The target was mouse resistin-like alpha: DETIEIIVENKVKELLANPANYPSTVTKTLSCTSVKTMNRWASCPAGMTATGCACGFACGSWEIQSGDTCNCLCLLVDWTTARCCQLS

The starting binder was an antibody Fv: VH: QVQLVQSGAEVKKPGASVKVSCKASGYTFTDDAIHWVRQAPGQGLEWMGMIYPEKGLTKYNEKFKGKATMTSDTSASTAYMELSSLRSDDTAVYYCARNKFEERYIDYWGQGTTVTVSS VL: DIVMTQSPSTLSASVGDRVTITCKASQSISKSLAWYQQKPGKAPKLLISDATNLQSGVPSRFSGSGSGTEFTLTISSLQPDDFATYFCQQSADRTVTFGQGTKLEIK

The site comprised target loop residues Met38 to Arg40, Phe57 to Ser61 and Leu73 to Asp78, with Trp41, Gln65 and Thr69 on strands. Binder residues carry the prefix H: (heavy) or L: (light), target residues carry none, and numbering is sequential along each chain. All complexes were modelled and all outcomes predicted, not measured. Each variant was made from, and compared with, the best design so far, called the incumbent.

The pairing of H:Met50Tyr in CDR-H2 with L:Arg94Gly in CDR-L3 was predicted to give a worse binder. It exchanged a flexible side chain for an aromatic one and removed a positive charge. Neither this variant nor the start could be placed reliably on the target, so contacts offered no explanation, and neither substitution could be singled out.

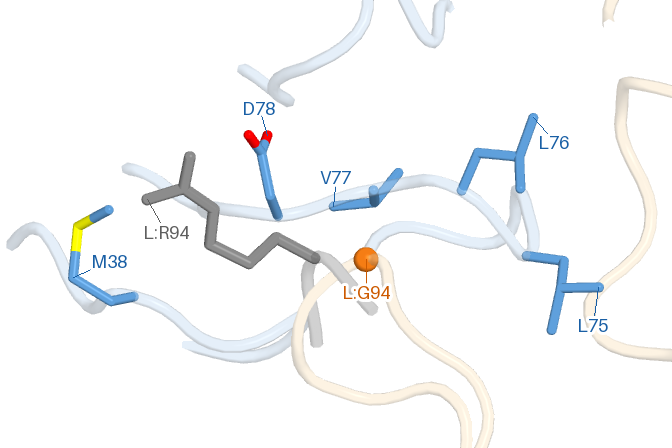
L:Arg94Gly is shown near target Met38 and Leu75 to Asp78, with the old side chain gray, the new residue orange and the target blue. Here and below, any dashes link polar atoms that lie close in one sampled model; a bond that most other predictions lack is treated as absent in the text.

The L:Ala92Gly variant, set against the incumbent, was predicted to be an equivalent binder. Removing this CDR-L3 methyl group left the binding geometry uncertain.

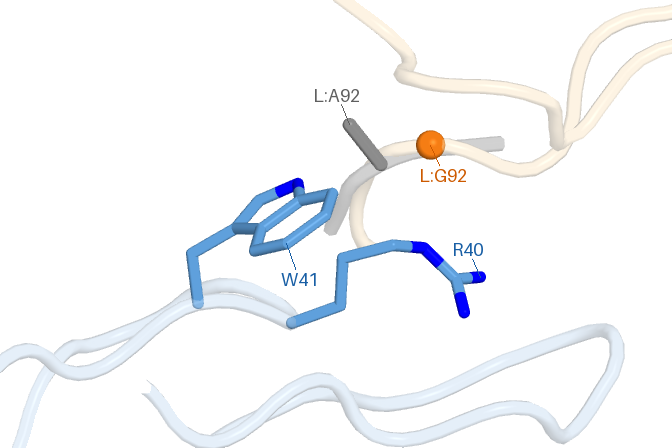
L:Ala92Gly is shown with target Arg40 and Trp41.

Introducing L:Ala92Trp also left predicted binding about the same. A bulky indole settled the geometry no better than glycine had, and the start remained the incumbent.

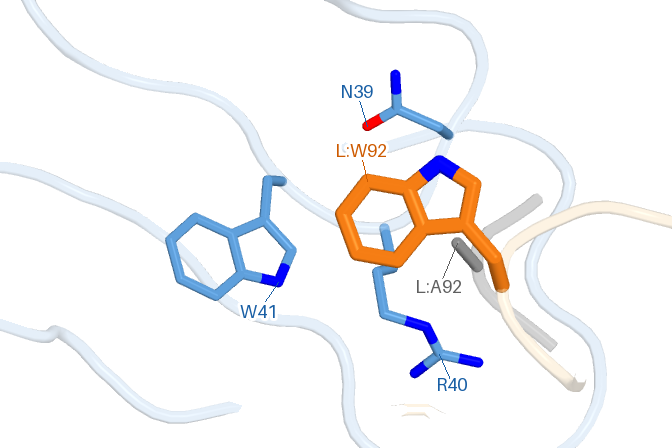
L:Ala92Trp is shown with target Asn39, Arg40 and Trp41.

The variant combining H:Phe101Tyr and H:Arg104Pro in CDR-H3, modelled with the target, appeared a far stronger binder and became the incumbent. A defined complex now emerged. H:Tyr101 lay against Ala58 and Cys74 and hydrogen-bonded to the backbone of Ala58 and Gly60, which a phenylalanine side chain could not do. H:Pro104 rested on Arg40, where it may have stiffened the binder's loop and relieved repulsion between two arginines. The gain belonged to the pair, since neither was tested alone.

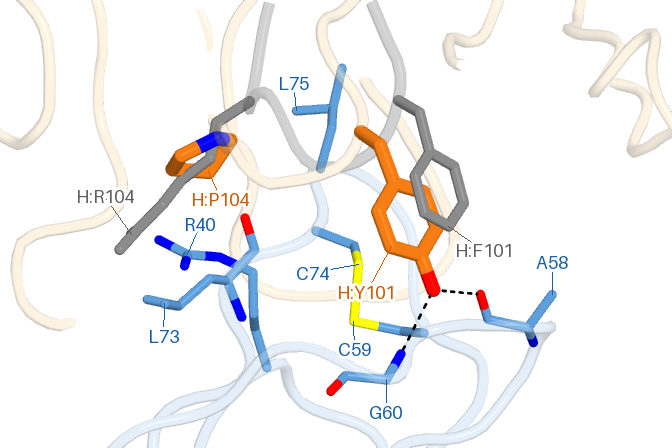
H:Phe101Tyr and H:Arg104Pro are shown with target Arg40, Ala58 to Gly60 and Leu73 to Leu75.

L:Ser30Arg, in CDR-L1, was predicted to give a better binder and was carried forward. Serine had already touched Trp41; arginine kept that contact and added a hydrogen bond to Gln65. The longer reach of its donor groups plausibly explained the gain, despite a lost contact between H:Lys59 and Leu76.

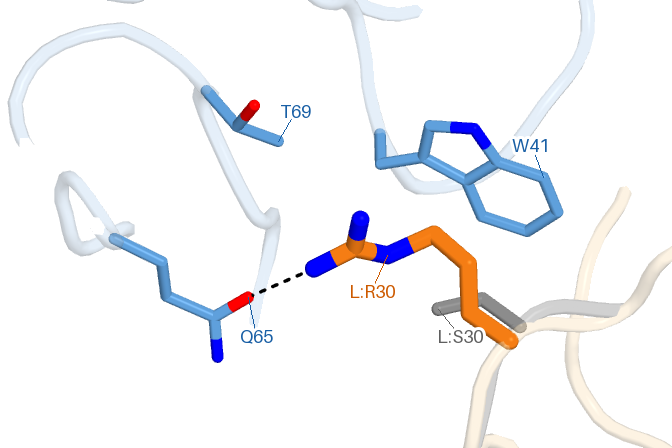
L:Ser30Arg is shown with target Trp41, Gln65 and Thr69.

The L:Arg94Gly variant was computed to bind about as well as the incumbent and was not retained. Arginine's packing and salt bridge with Asp78 vanished, while the main-chain hydrogen bond to Val77 survived. Among other shifts, new contacts from H:Glu102 to Gly60 and Cys74 may have compensated. This cast suspicion on H:Met50Tyr in the earlier pair, although the background had changed.

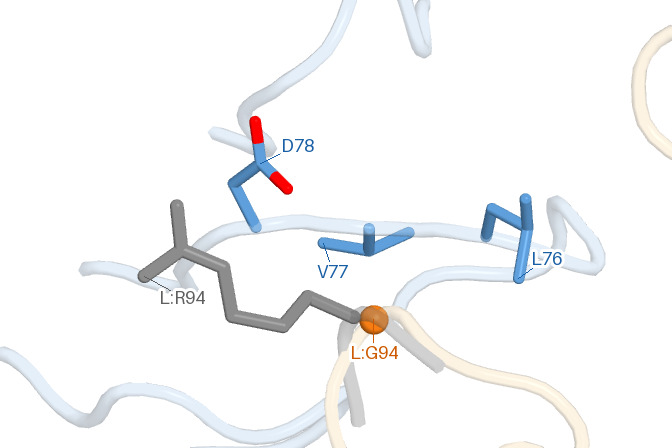
L:Arg94Gly is shown with target Leu76, Val77 and Asp78.

Introducing H:Tyr105Lys in CDR-H3 tightened predicted binding slightly, making this variant the incumbent. Both side chains only grazed Leu75, so the benefit was probably indirect. H:Glu102 gained hydrogen bonds to the backbone of Gly60 and Ser61, while H:His35 lost contact with Leu75 and Leu76, and H:Met50 with Leu76.

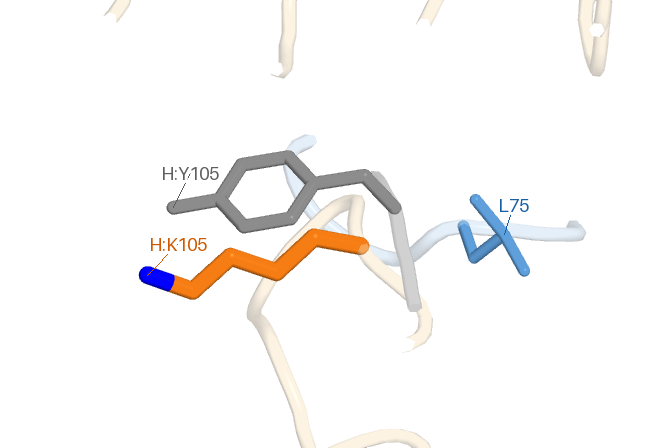
H:Tyr105Lys is shown with target Leu75.

The H:Leu57Phe variant, modelled in the complex, seemed a weaker binder and was set aside. This CDR-H2 leucine had rested on target Phe57, and the new ring reached Ala58 as well. However, L:Asp50 lost its salt bridge to Arg40 and H:Pro104 its contact with Leu73, suggesting that the extra bulk disturbed the fit elsewhere.

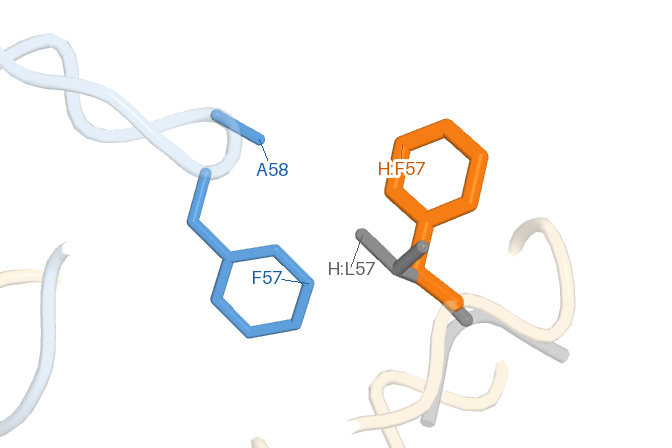
H:Leu57Phe is shown with target Phe57 and Ala58.

H:Asn99Arg, in CDR-H3, was predicted to give a far worse binder. Both residues packed against Leu75, but a long, charged side chain was probably harder to accommodate beside that leucine. The loop's contacts were rearranged: H:Tyr101 and H:Glu103 gained some, whereas H:Glu102 lost its hydrogen bonds to Gly60 and Ser61.

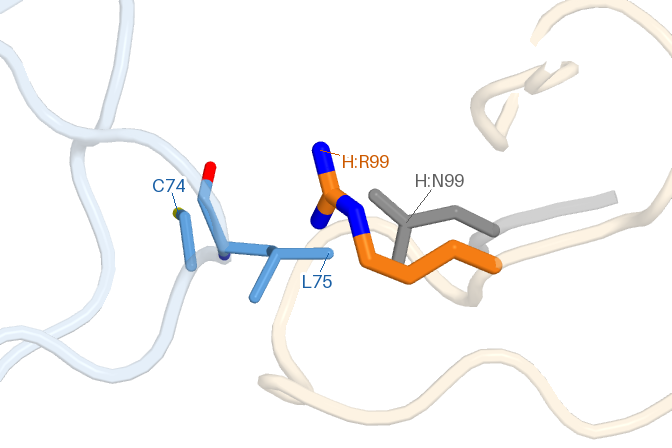
H:Asn99Arg is shown with target Cys74 and Leu75.

The H:Thr58Val variant, set against the incumbent, was equivalent in predicted binding and was not kept. Either residue at this CDR-H2 position merely brushed Phe57, consistent with little preference between a hydroxyl and a methyl group. Changes elsewhere, including a hydrogen bond from L:Arg30 to Asn71, brought no net advantage.

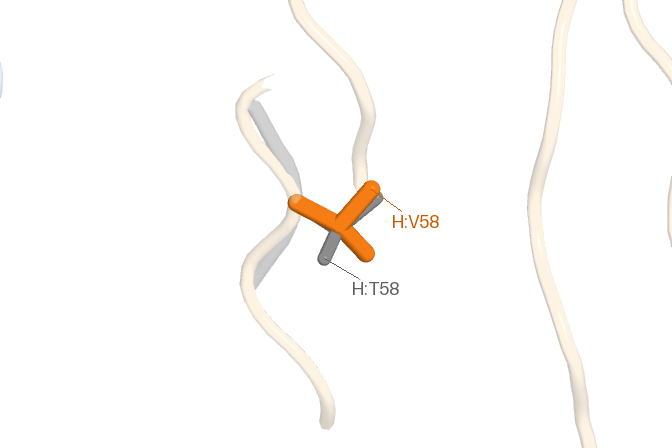
H:Thr58Val is shown with no target residue close enough to be drawn.

Introducing L:Ala92Gly into this incumbent left predicted binding steady, and alanine stayed. Its packing against Trp41 was lost, but the main-chain hydrogen bond with Arg40, which required no side chain, persisted. The methyl group apparently contributed little.

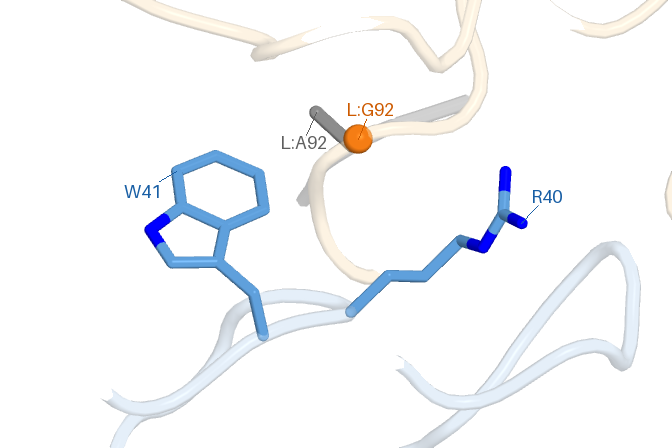
L:Ala92Gly is shown beside target Arg40 and Trp41.

The H:Glu103Pro variant appeared a weaker binder when modelled. Glutamate had only skimmed Leu73, Cys74 and Leu75, and proline made no consistent contact. Its CDR-H3 neighbours suffered, however: H:Tyr101 lost its hydrogen bond to Ala58, and H:Glu102 its bond to Gly60. Proline restricts the backbone and lacks an amide hydrogen, so it may have distorted the loop.

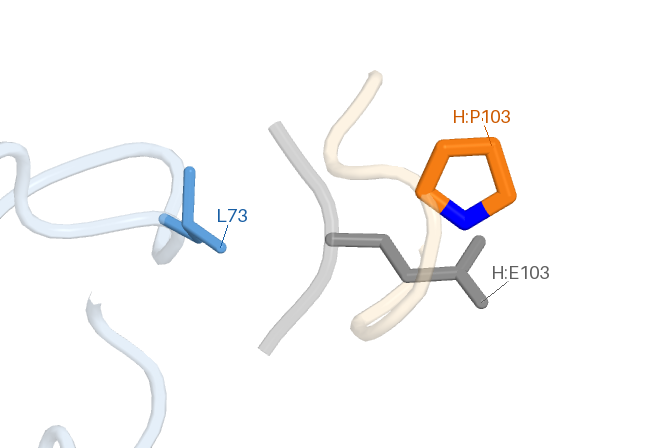
H:Glu103Pro is shown with target Leu73.

H:Tyr101Ile was predicted to give a worse binder. Tyrosine had both packed against Ala58 and bonded to its backbone, whereas isoleucine scarcely reached Ala58 or Cys74. H:Glu102 also lost its hold on Gly60. The shorter, branched side chain presumably lacked the reach and the hydroxyl needed to engage this target loop.

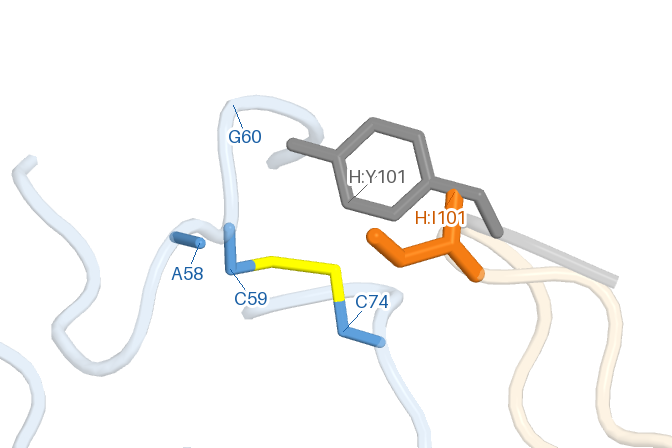
H:Tyr101Ile is shown with target Ala58, Cys59, Gly60 and Cys74.

The variant carrying H:Glu102His and L:Ala92Ser was computed to bind more weakly than the incumbent. Histidine hydrogen-bonded to Ser61 but lacked glutamate's bond to the Gly60 backbone and its packing on Cys74. Serine preserved alanine's contacts and added a main-chain hydrogen bond to Asn39, while the salt bridge from L:Asp50 to Arg40 disappeared. A carboxylate may have suited the target's backbone amides better than an imidazole, but the two substitutions were not separated.

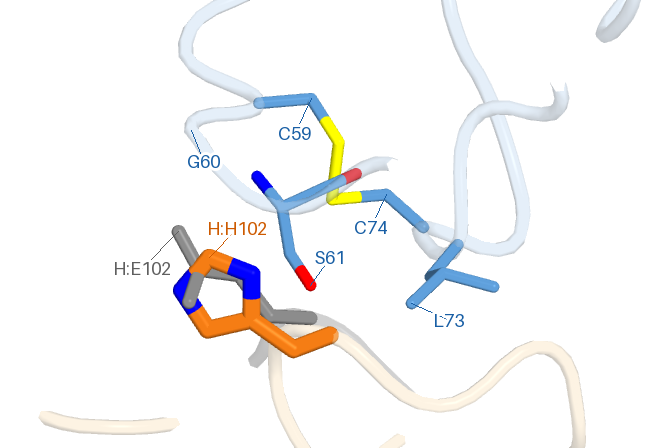
H:Glu102His is shown with target Cys59 to Ser61, Leu73 and Cys74.

Introducing L:Arg94Lys left predicted binding essentially unchanged, and arginine stayed. In the incumbent it had lain against Met38 and Asp78; lysine instead made a main-chain hydrogen bond with Val77. As with glycine, the guanidinium seemed dispensable. The bridge from L:Asp50 to Arg40 was lost here too, so its loss alone was unlikely to explain earlier setbacks.

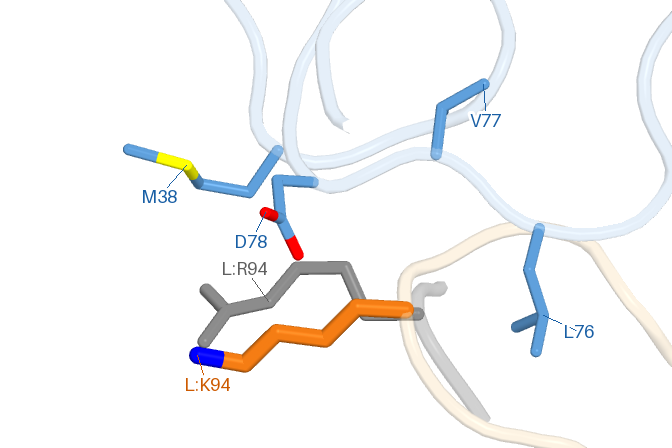
L:Arg94Lys is shown with target Met38 and Leu76 to Asp78.

The L:Val96Ala variant, modelled with the target, seemed no different as a binder and was not adopted. Shortening this CDR-L3 side chain reduced its packing on Leu76 to a glancing touch. H:Met50 and H:Lys59 gained contact with the same leucine, perhaps making up the difference.

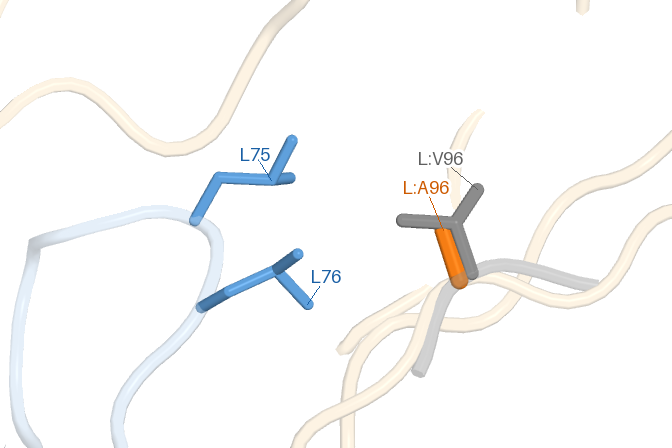
L:Val96Ala is shown with target Leu75 and Leu76.

L:Ser28Met, in CDR-L1, was predicted to be a neutral change and was not kept. Like serine, the longer and more hydrophobic methionine hardly met Trp41, as suited a peripheral position. A new hydrogen bond from L:Arg94 to the Asp78 backbone made no evident difference.

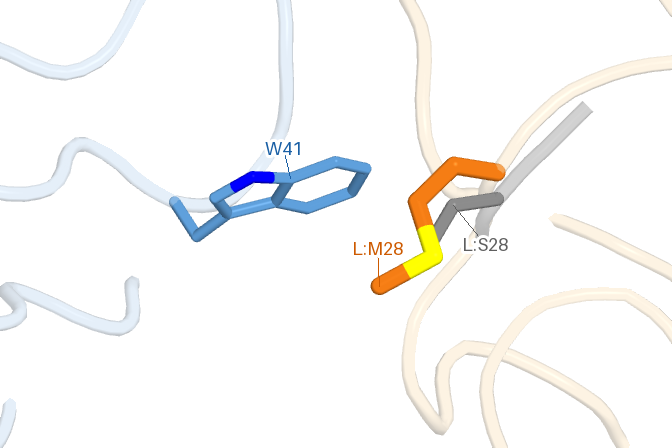
L:Ser28Met is shown with target Trp41.

The best design overall carried H:Phe101Tyr, H:Arg104Pro, H:Tyr105Lys and L:Ser30Arg. It was predicted to bind far better than the start, with moderate confidence in the modelled interface.

Its sequence was: VH: QVQLVQSGAEVKKPGASVKVSCKASGYTFTDDAIHWVRQAPGQGLEWMGMIYPEKGLTKYNEKFKGKATMTSDTSASTAYMELSSLRSDDTAVYYCARNKYEEPKIDYWGQGTTVTVSS VL: DIVMTQSPSTLSASVGDRVTITCKASQSIRKSLAWYQQKPGKAPKLLISDATNLQSGVPSRFSGSGSGTEFTLTISSLQPDDFATYFCQQSADRTVTFGQGTKLEIK

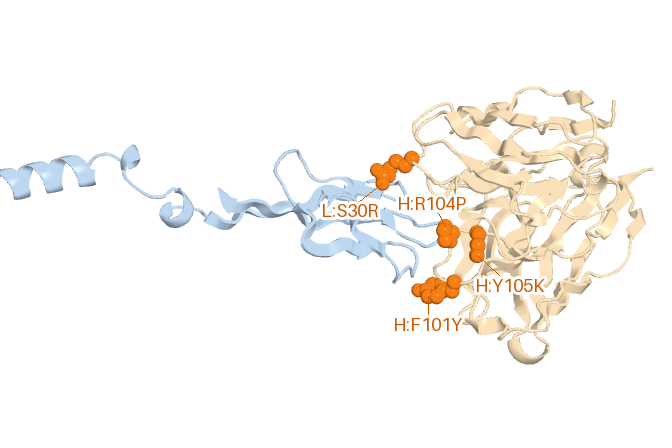
The final complex is shown with the target pale blue, the binder pale orange and the side chains that differ from the start as orange spheres.

The predictions favored, above all, a CDR-H3 that engaged the target backbone from Ala58 to Ser61. The largest gain came from a hydrogen-bonding aromatic, H:Tyr101, together with the rigid H:Pro104, which finally lay against Leu73. The carboxylate of H:Glu102 appeared to complement them, and H:Lys105 helped slightly. In the light chain, the preference was for a long hydrogen-bond donor, L:Arg30, spanning Trp41 and Gln65.

The supporting contacts were less thoroughly tested. H:Met50, H:Tyr52, H:Leu57 and H:Lys59 surrounded target Phe57, with H:Lys59 also bridging to Asp78. H:Asn99, H:Ile106 and L:Ser91 met Leu75, H:Trp47 met Leu76, and L:Ser32, L:Asp50 and L:Ser91 gave Arg40 polar partners. The single substitutions tried at H:Thr58, L:Ser28, L:Ala92, L:Arg94 and L:Val96 were tolerated without benefit. The predictions argued most strongly against arginine in place of the compact H:Asn99, and also against phenylalanine for H:Leu57, isoleucine for H:Tyr101, proline for H:Glu103, and the pairs containing H:Met50Tyr or H:Glu102His.